Mutating a minibinder against a Bacillales immunity protein 30 domain-containing protein

Target sequence: MEEWDYNELREYVCEVFTDSVDDGLNSLQAGGRCLYEFANVIEEGETERSVFYLSLLELQLKNGMISSRVYDVAKNIIDNFAVEQYASELNSEEILDLMELVNLLKNNILKIEACIIGE

Starting binder: MSEEEFKEALREILEELRRGEAEDYLEDIRAQFREFAREFKRPPSEALRLLVEAYRAFSEFVRELQ

This is the structural model for those sequences.
């Protein structure tokens, strides 16, 4: 399978999510579309899986509705975050970007938890 | 840039943060981190660890100012 770089993966996840919302899907449905479209990417490795779920959590937060499924996976990634796990696959810029994304989500965890919708 | 130049620049940022001299230069420091990462995309493990340490310290410094 073709390897995705950090920015390409985040941009494409954002594109699929945004297009889904523009098509009339709510945040939970758009998240489901992303899970379907990126199923193979999630299986490629832990880095791709982490970038996907963290990006999707951010998108759902911005939309105001967060699925408990996405939250549960992303929260585990955040809680166990050790940047050294990603150093073999990400360059320096991507490492800084990932650290910023994790910091952003950690700093907003109460808002995130207030937006969770049971599935 | 060389590995040694990269590491020395990061140590200087860490010292500025430690001395509390960074608060007027936050955006300059943020830009320096981005420039370092662009110029040295695959630093050796020691240099990478210093980058991560320095960026963590910077992020905490910024958080504490707010």
């Amino acid at each position: 399978m073709e390897e995705w770089d950090y920015n390409e993966l985040r941009e494409y996840v954002c594109e699929v999510f945004t297009d889904s919302v523009d098509d009339g899907l709510n945040s939970l449905q758009a998240g489901g579309r992303c899970l379907y479209e990126f199923a193979n990417v999630i299986e490629e490795g832990e880095t791709e899986r982490s970038v996907f779920y963290l990006s999707l959590l951010e998108l759902q937060l911005k939309n105001g509705m967060i699925s408990s499924r996405v939250y549960d996976v992303a929260k585990n990634i955040i809680d166990n975050f050790a940047v050294e796990q990603y150093a073999s696959e990400l360059n320096s810029e991507e490492i800084l970007d990932l650290m910023e994304l994790v910091n952003l989500l950690k700093n907003n965890i109460l808002k995130i938890e207030a937006c969770i919708i049971g599935e | 840039m060389s590995e040694e130049e990269f590491k020395e620049a990061l140590r200087e940022i860490l010292e500025e943060l430690r001395r509390g001299e960074a608060e007027d230069y936050l955006e300059d420091i943020r830009a320096q981190f981005r420039e370092f990462a662009r110029e040295f995309k695959r630093p050796p493990s020691e240099a990478l660890r210093l980058l991560v340490e320095a960026y963590r310290a910077f992020s905490e410094f910024v958080r504490e100012l707010q």

The site was a mostly helical stretch of the target from V83 to N107, where hydrophobic L96 and M99 lay beside acidic E93, D97 and E100. The 66-residue binder met it with helices 2 and 3 and the loop between them. Below, every residue numbered above 80 belongs to the target.

All structures and outcomes here came from computational prediction, and none was measured. Each step started from the best design so far, called the template.

1. L48D, compared with the starting template, produced far looser predicted binding. L48 on helix 3 had only grazed target A87, yet the mutant could not be placed reliably. A carboxylate may have been unwelcome so near an acidic surface.

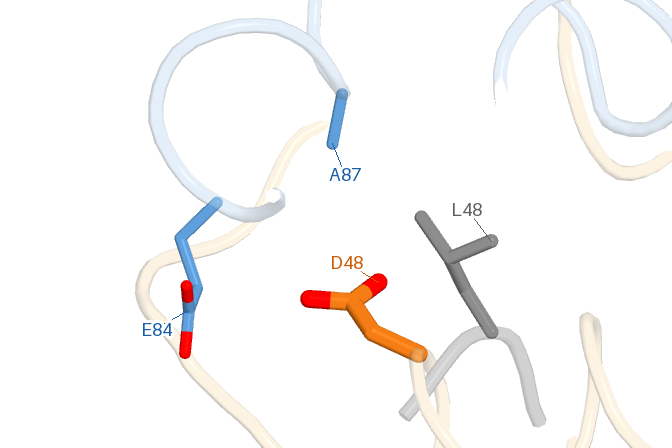
L48D near target E84 and A87, with the old side chain gray, the new one orange and target residues blue. Only one of the repeated predictions is pictured each time, with dashes for its possible hydrogen bonds; the discussion ignores those that don't recur across predictions.

2. The Y55Q variant was predicted to be a much weaker binder than the template. Y55 on helix 3 had rested against target L96, M99 and E100 and hydrogen-bonded to E100. Glutamine kept only L96 and M99, and probably covered them less well than a ring.

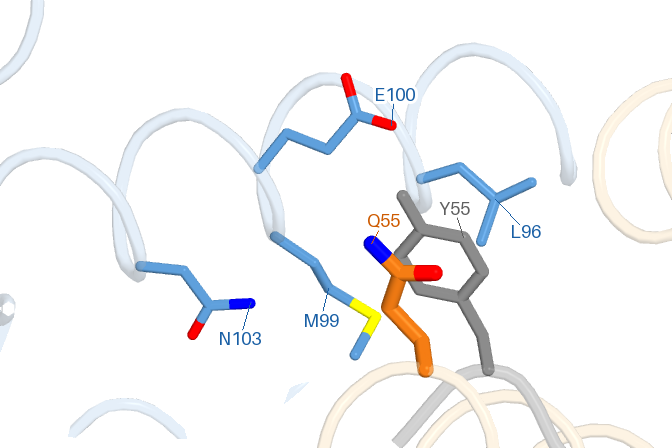
Y55Q with target L96, M99, E100 and N103.

3. With R34D, the binder was expected to bind far worse. R34 on helix 2 had lain against target L96 and formed salt bridges with D97 and E100. Aspartate made no lasting contact, presumably being too short to pack and repelled by both carboxylates.

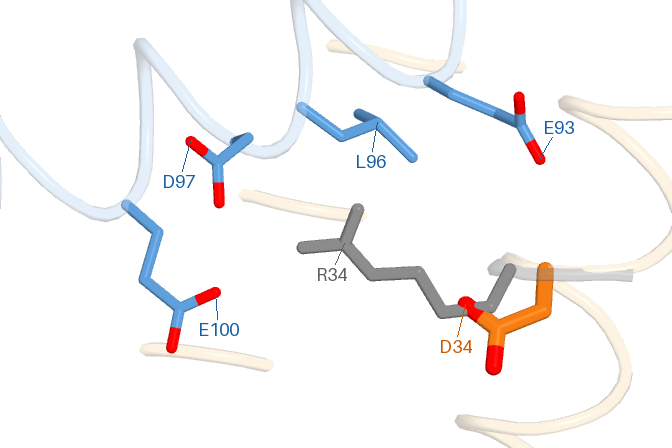
R34D with target E93, L96, D97 and E100.

4. Predicted affinity was maintained after R38K. Lysine on helix 2 still leaned on target E93 but lost arginine's salt bridge to it, suggesting that this charge pair contributed little. The template kept R38.

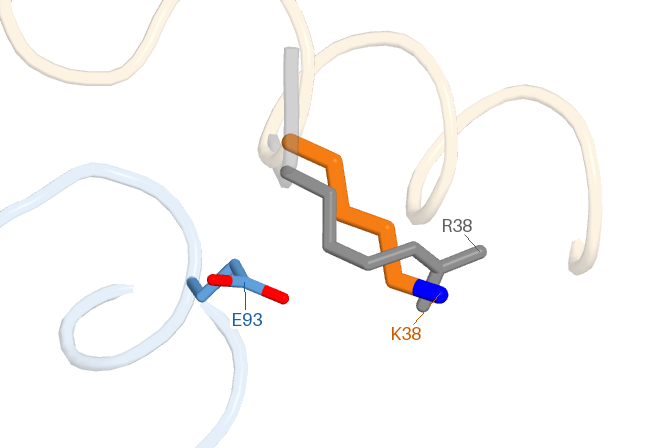
R38K beside target E93.

5. Set against the template, P43I/L48K/R49F was far inferior in modelled binding. Loop residue P43 and helix 3 residues L48 and R49 had only brushed target S92, A87 and E84, respectively. The variant had no dependable docked position, and no single mutation could be blamed.

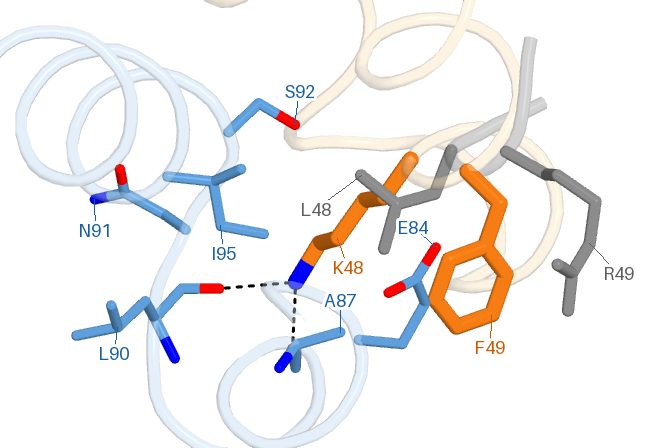
L48K/R49F with target E84, A87, S92 and I95.

6. V52Y produced looser predicted binding. Valine on helix 3 had nestled against target V83 and M99. Tyrosine kept both, reached F81 and hydrogen-bonded to K106. However, binder L51 left L96, Y55 lost its hydrogen bond, and R56 came close to the like-charged K106. The larger ring may have shifted the helix enough to outweigh the new contacts.

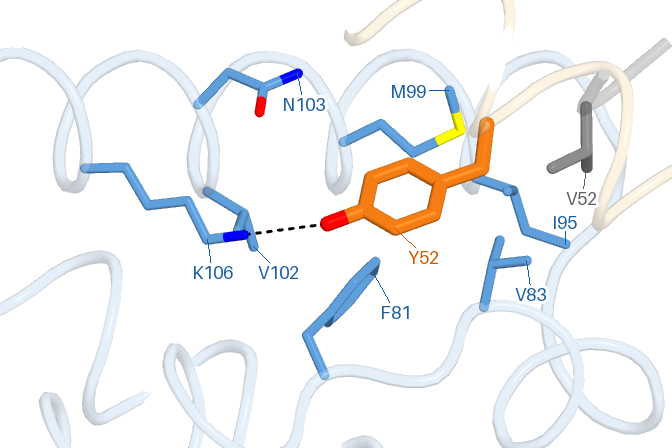
V52Y with target F81, V83, M99 and K106.

7. The R63K variant was computed to be neither stronger nor weaker, and was not kept. Both basic side chains merely skimmed target N107 from the end of helix 3, so little changed at the interface.

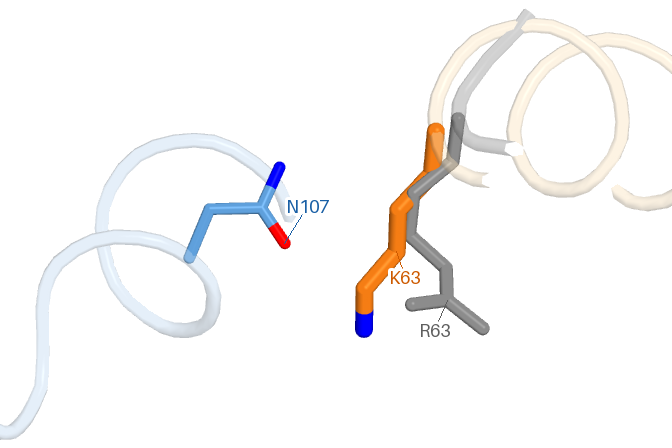
R63K beside target N107.

8. With R34Q/L51A/R63I, the binder was expected to bind far worse. The mutations removed the charge that paired with target D97 and E100, shortened a leucine that had touched L96, and replaced the arginine near N107. No reliable complex emerged, and the three effects could not be separated.

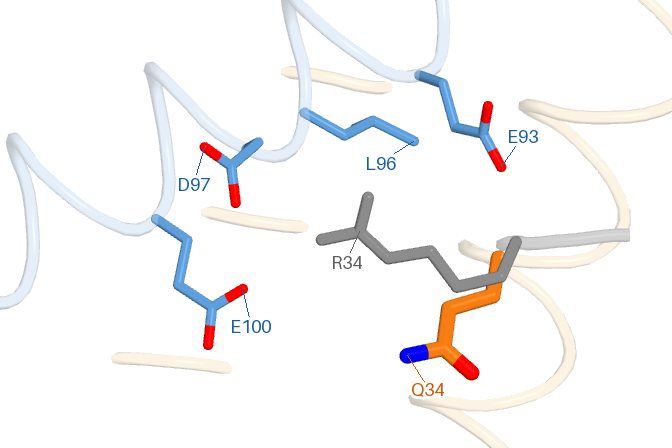
R34Q with target E93, L96, D97 and E100.

9. Predicted affinity decreased after P43A. Both residues made only glancing contact with target S92, but binder K41 lost its salt bridge to E93 and R42 came away from N91. Proline's rigidity may have held the loop in shape.

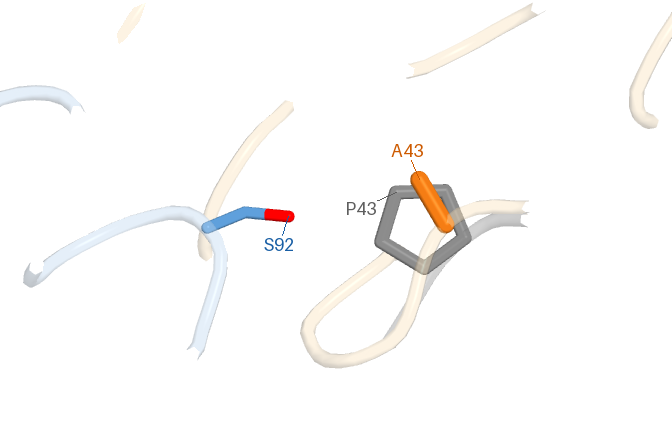
P43A beside target S92.

10. Y55F proved superior in modelled binding and became the template. Phenylalanine kept the packing against target L96, M99 and E100 while giving up the hydrogen bond to E100. Together with Y55Q, this suggested that the ring was what mattered, and that the hydroxyl did not repay the cost of taking it out of water.

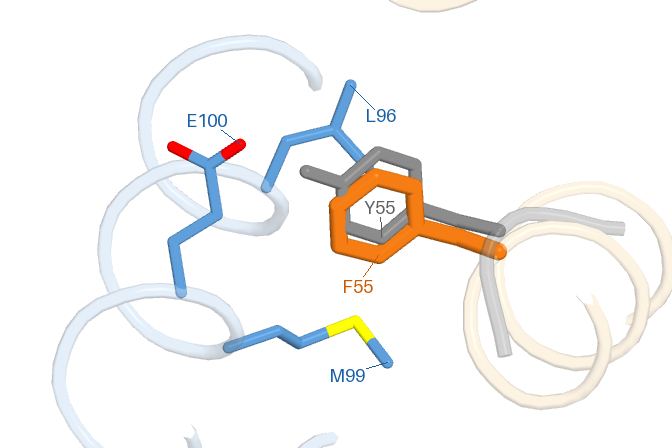
Y55F with target L96, M99 and E100.

11. R63N gave predicted binding equivalent to the new template's. Asparagine hydrogen-bonded to target N107, which arginine had hardly reached, and binder R30 gained a salt bridge to E100. These polar contacts apparently added little, and the mutation was not kept at this step.

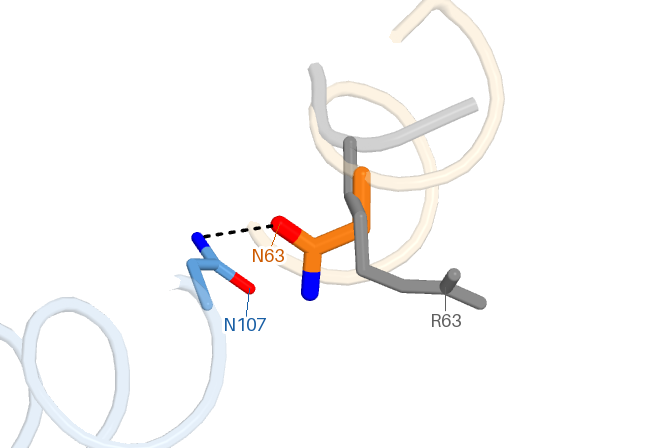
R63N beside target N107.

12. The S59L variant was the stronger predicted binder and was carried forward. Serine on helix 3 had hydrogen-bonded to target N103, whereas leucine lay against both M99 and N103, plausibly extending the hydrophobic patch one turn beyond F55. Binder L48 also met I95, and R30 paired with E100.

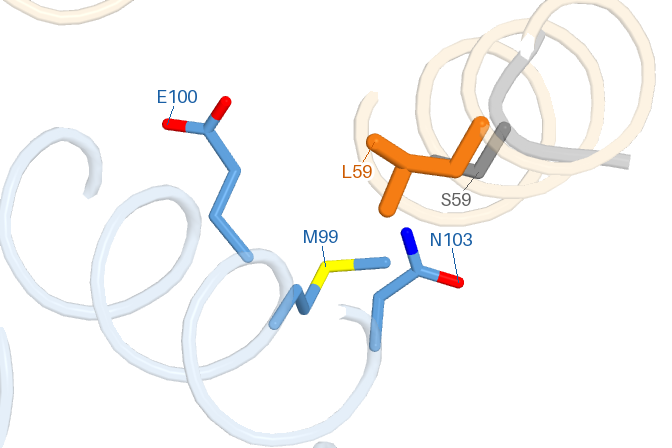
S59L with target M99, E100 and N103.

13. With F33L/K41P/R63N, the binder was expected to bind better, and all three entered the template. Position 33 on helix 2 stayed at the fringe of target L96. P41 gave up the salt bridge to E93 but kept the backbone hydrogen bonds to S92, perhaps stiffening the loop. N63 replaced packing on N107 with hydrogen bonds to N103 and N107, while binder R34 picked up contacts with L96 and the E93 backbone. R63N alone had been neutral on an earlier template, and the gain could not be assigned to any one mutation.

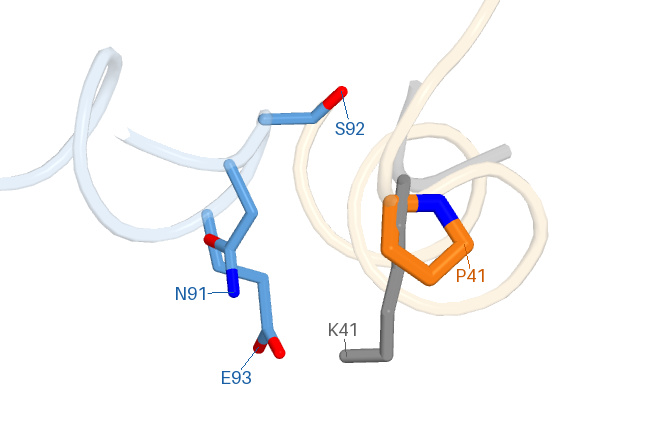
K41P with target N91, S92 and E93.

14. Predicted affinity fell after P41K/F55Y/L59S. These reversions restored the salt bridge to target E93 and the hydrogen bond to E100, but position 59 no longer packed against M99 and N103, and binder R56 lost a salt bridge to E84. The result fitted steps 10 and 12, though it did not isolate position 41.

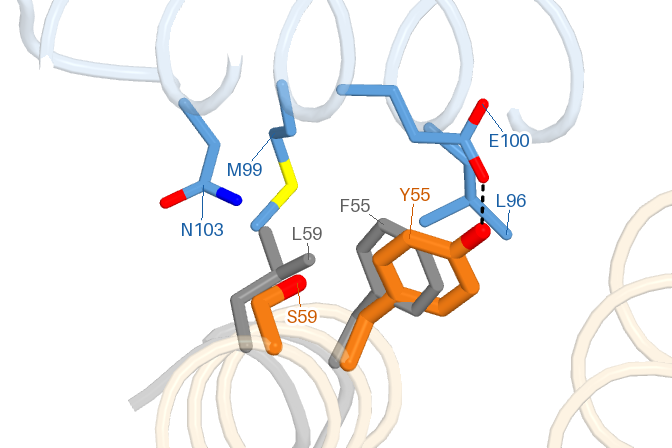
F55Y/L59S with target L96, M99, E100 and N103.

15. R34Y was indistinguishable from the template in modelled binding, so arginine stayed. Tyrosine lost the salt bridges to target D97 and E100, but lay against E93 and L96 and hydrogen-bonded to D97. Positive charge thus seemed dispensable here if a large side chain supplied packing and hydrogen bonds.

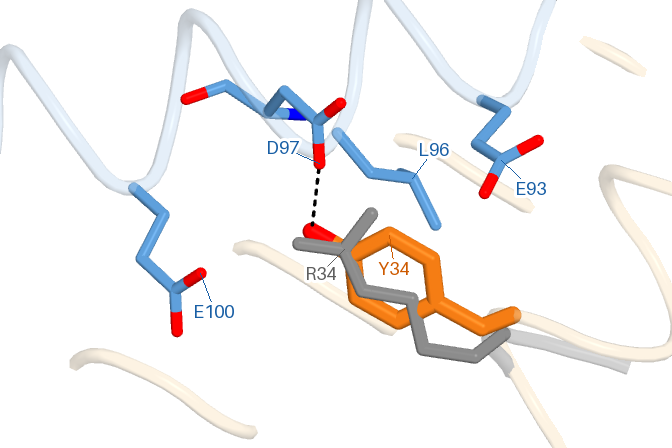
R34Y with target E93, L96, D97 and E100.

16. R42L produced equivalent predicted binding and was not adopted. Leucine sat against target N91 as arginine had, suggesting that this loop contact needed no charge. Binder R34 lost its hydrogen bond to the E93 backbone at no evident cost.

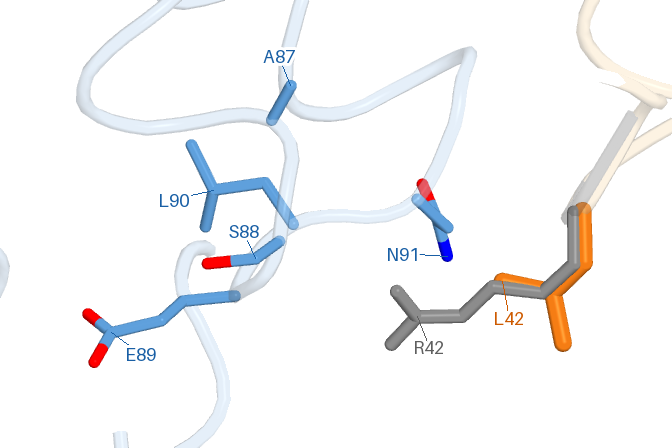
R42L near target L90 and N91.

17. The L33W/F40Y/P43Q variant was by far the weaker predicted binder. W33 gained packing on target L96 while binder A37 lost it. In the loop, Q43 made no stable contact, and positions 40 and 41 lost their backbone hydrogen bonds to S92. Loop displacement was a plausible cause, though any of the three mutations could have contributed.

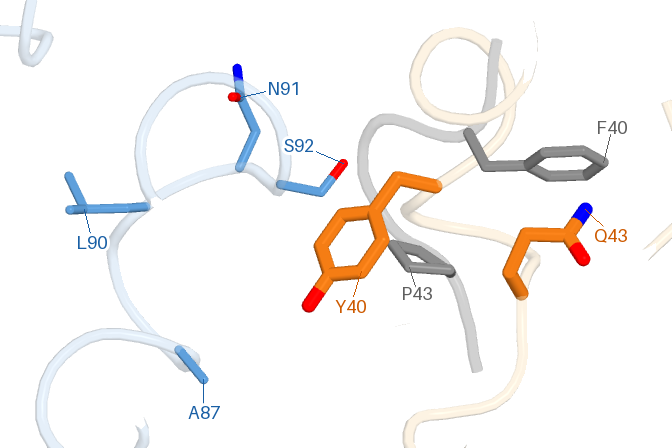
F40Y/P43Q with target A87, L90, N91 and S92.

18. With R42N, the binder was expected to bind about equally well, and the template stood. Asparagine only skirted target N91 and S92, so even arginine's packing on N91 appeared to matter little.

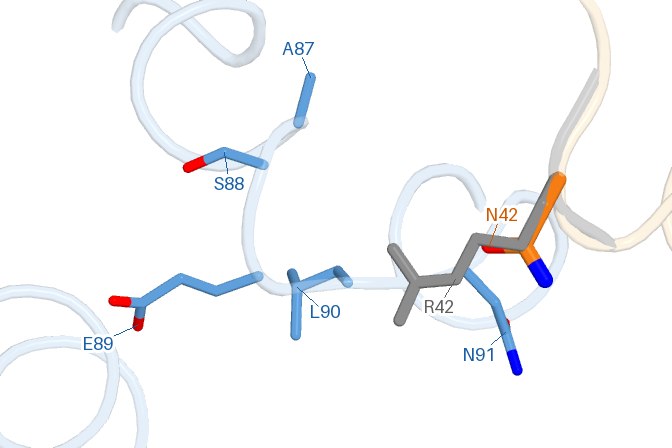
R42N near target L90 and N91.

The best design carried F33L/K41P/Y55F/S59L/R63N and was predicted to bind far better than the start, with a confidently modelled interface.

Final binder: MSEEEFKEALREILEELRRGEAEDYLEDIRAQLREFAREFPRPPSEALRLLVEAFRAFLEFVNELQ

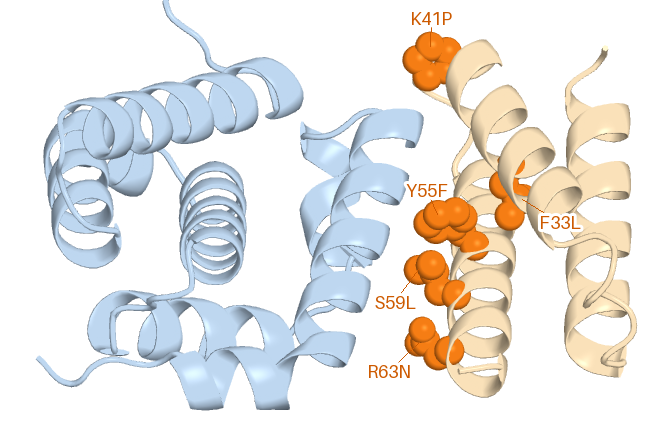
The final complex, with the target pale blue, the binder pale orange and side chains that differ from the start as orange spheres.

Against this target, the predictions favored a hydrophobic face on helix 3 covering V83, L96 and M99: leucine at 51, a compact valine at 52, phenylalanine at 55 and leucine at 59. On helix 2, they favored a large residue at 34, arginine or tyrosine, able to lie on L96 and bond to D97. The best design also held target S92 through the backbone of positions 40 and 41, in a loop where proline was preferred at 43. Positions 38, 42 and 63 tolerated the single mutations tried.

The predictions disfavored aspartate at 34 or 48, tyrosine at 52, loss of the ring at 55, and changes that pulled the loop off S92. An extra hydrogen bond or salt bridge was not, by itself, a reliable sign of better predicted binding.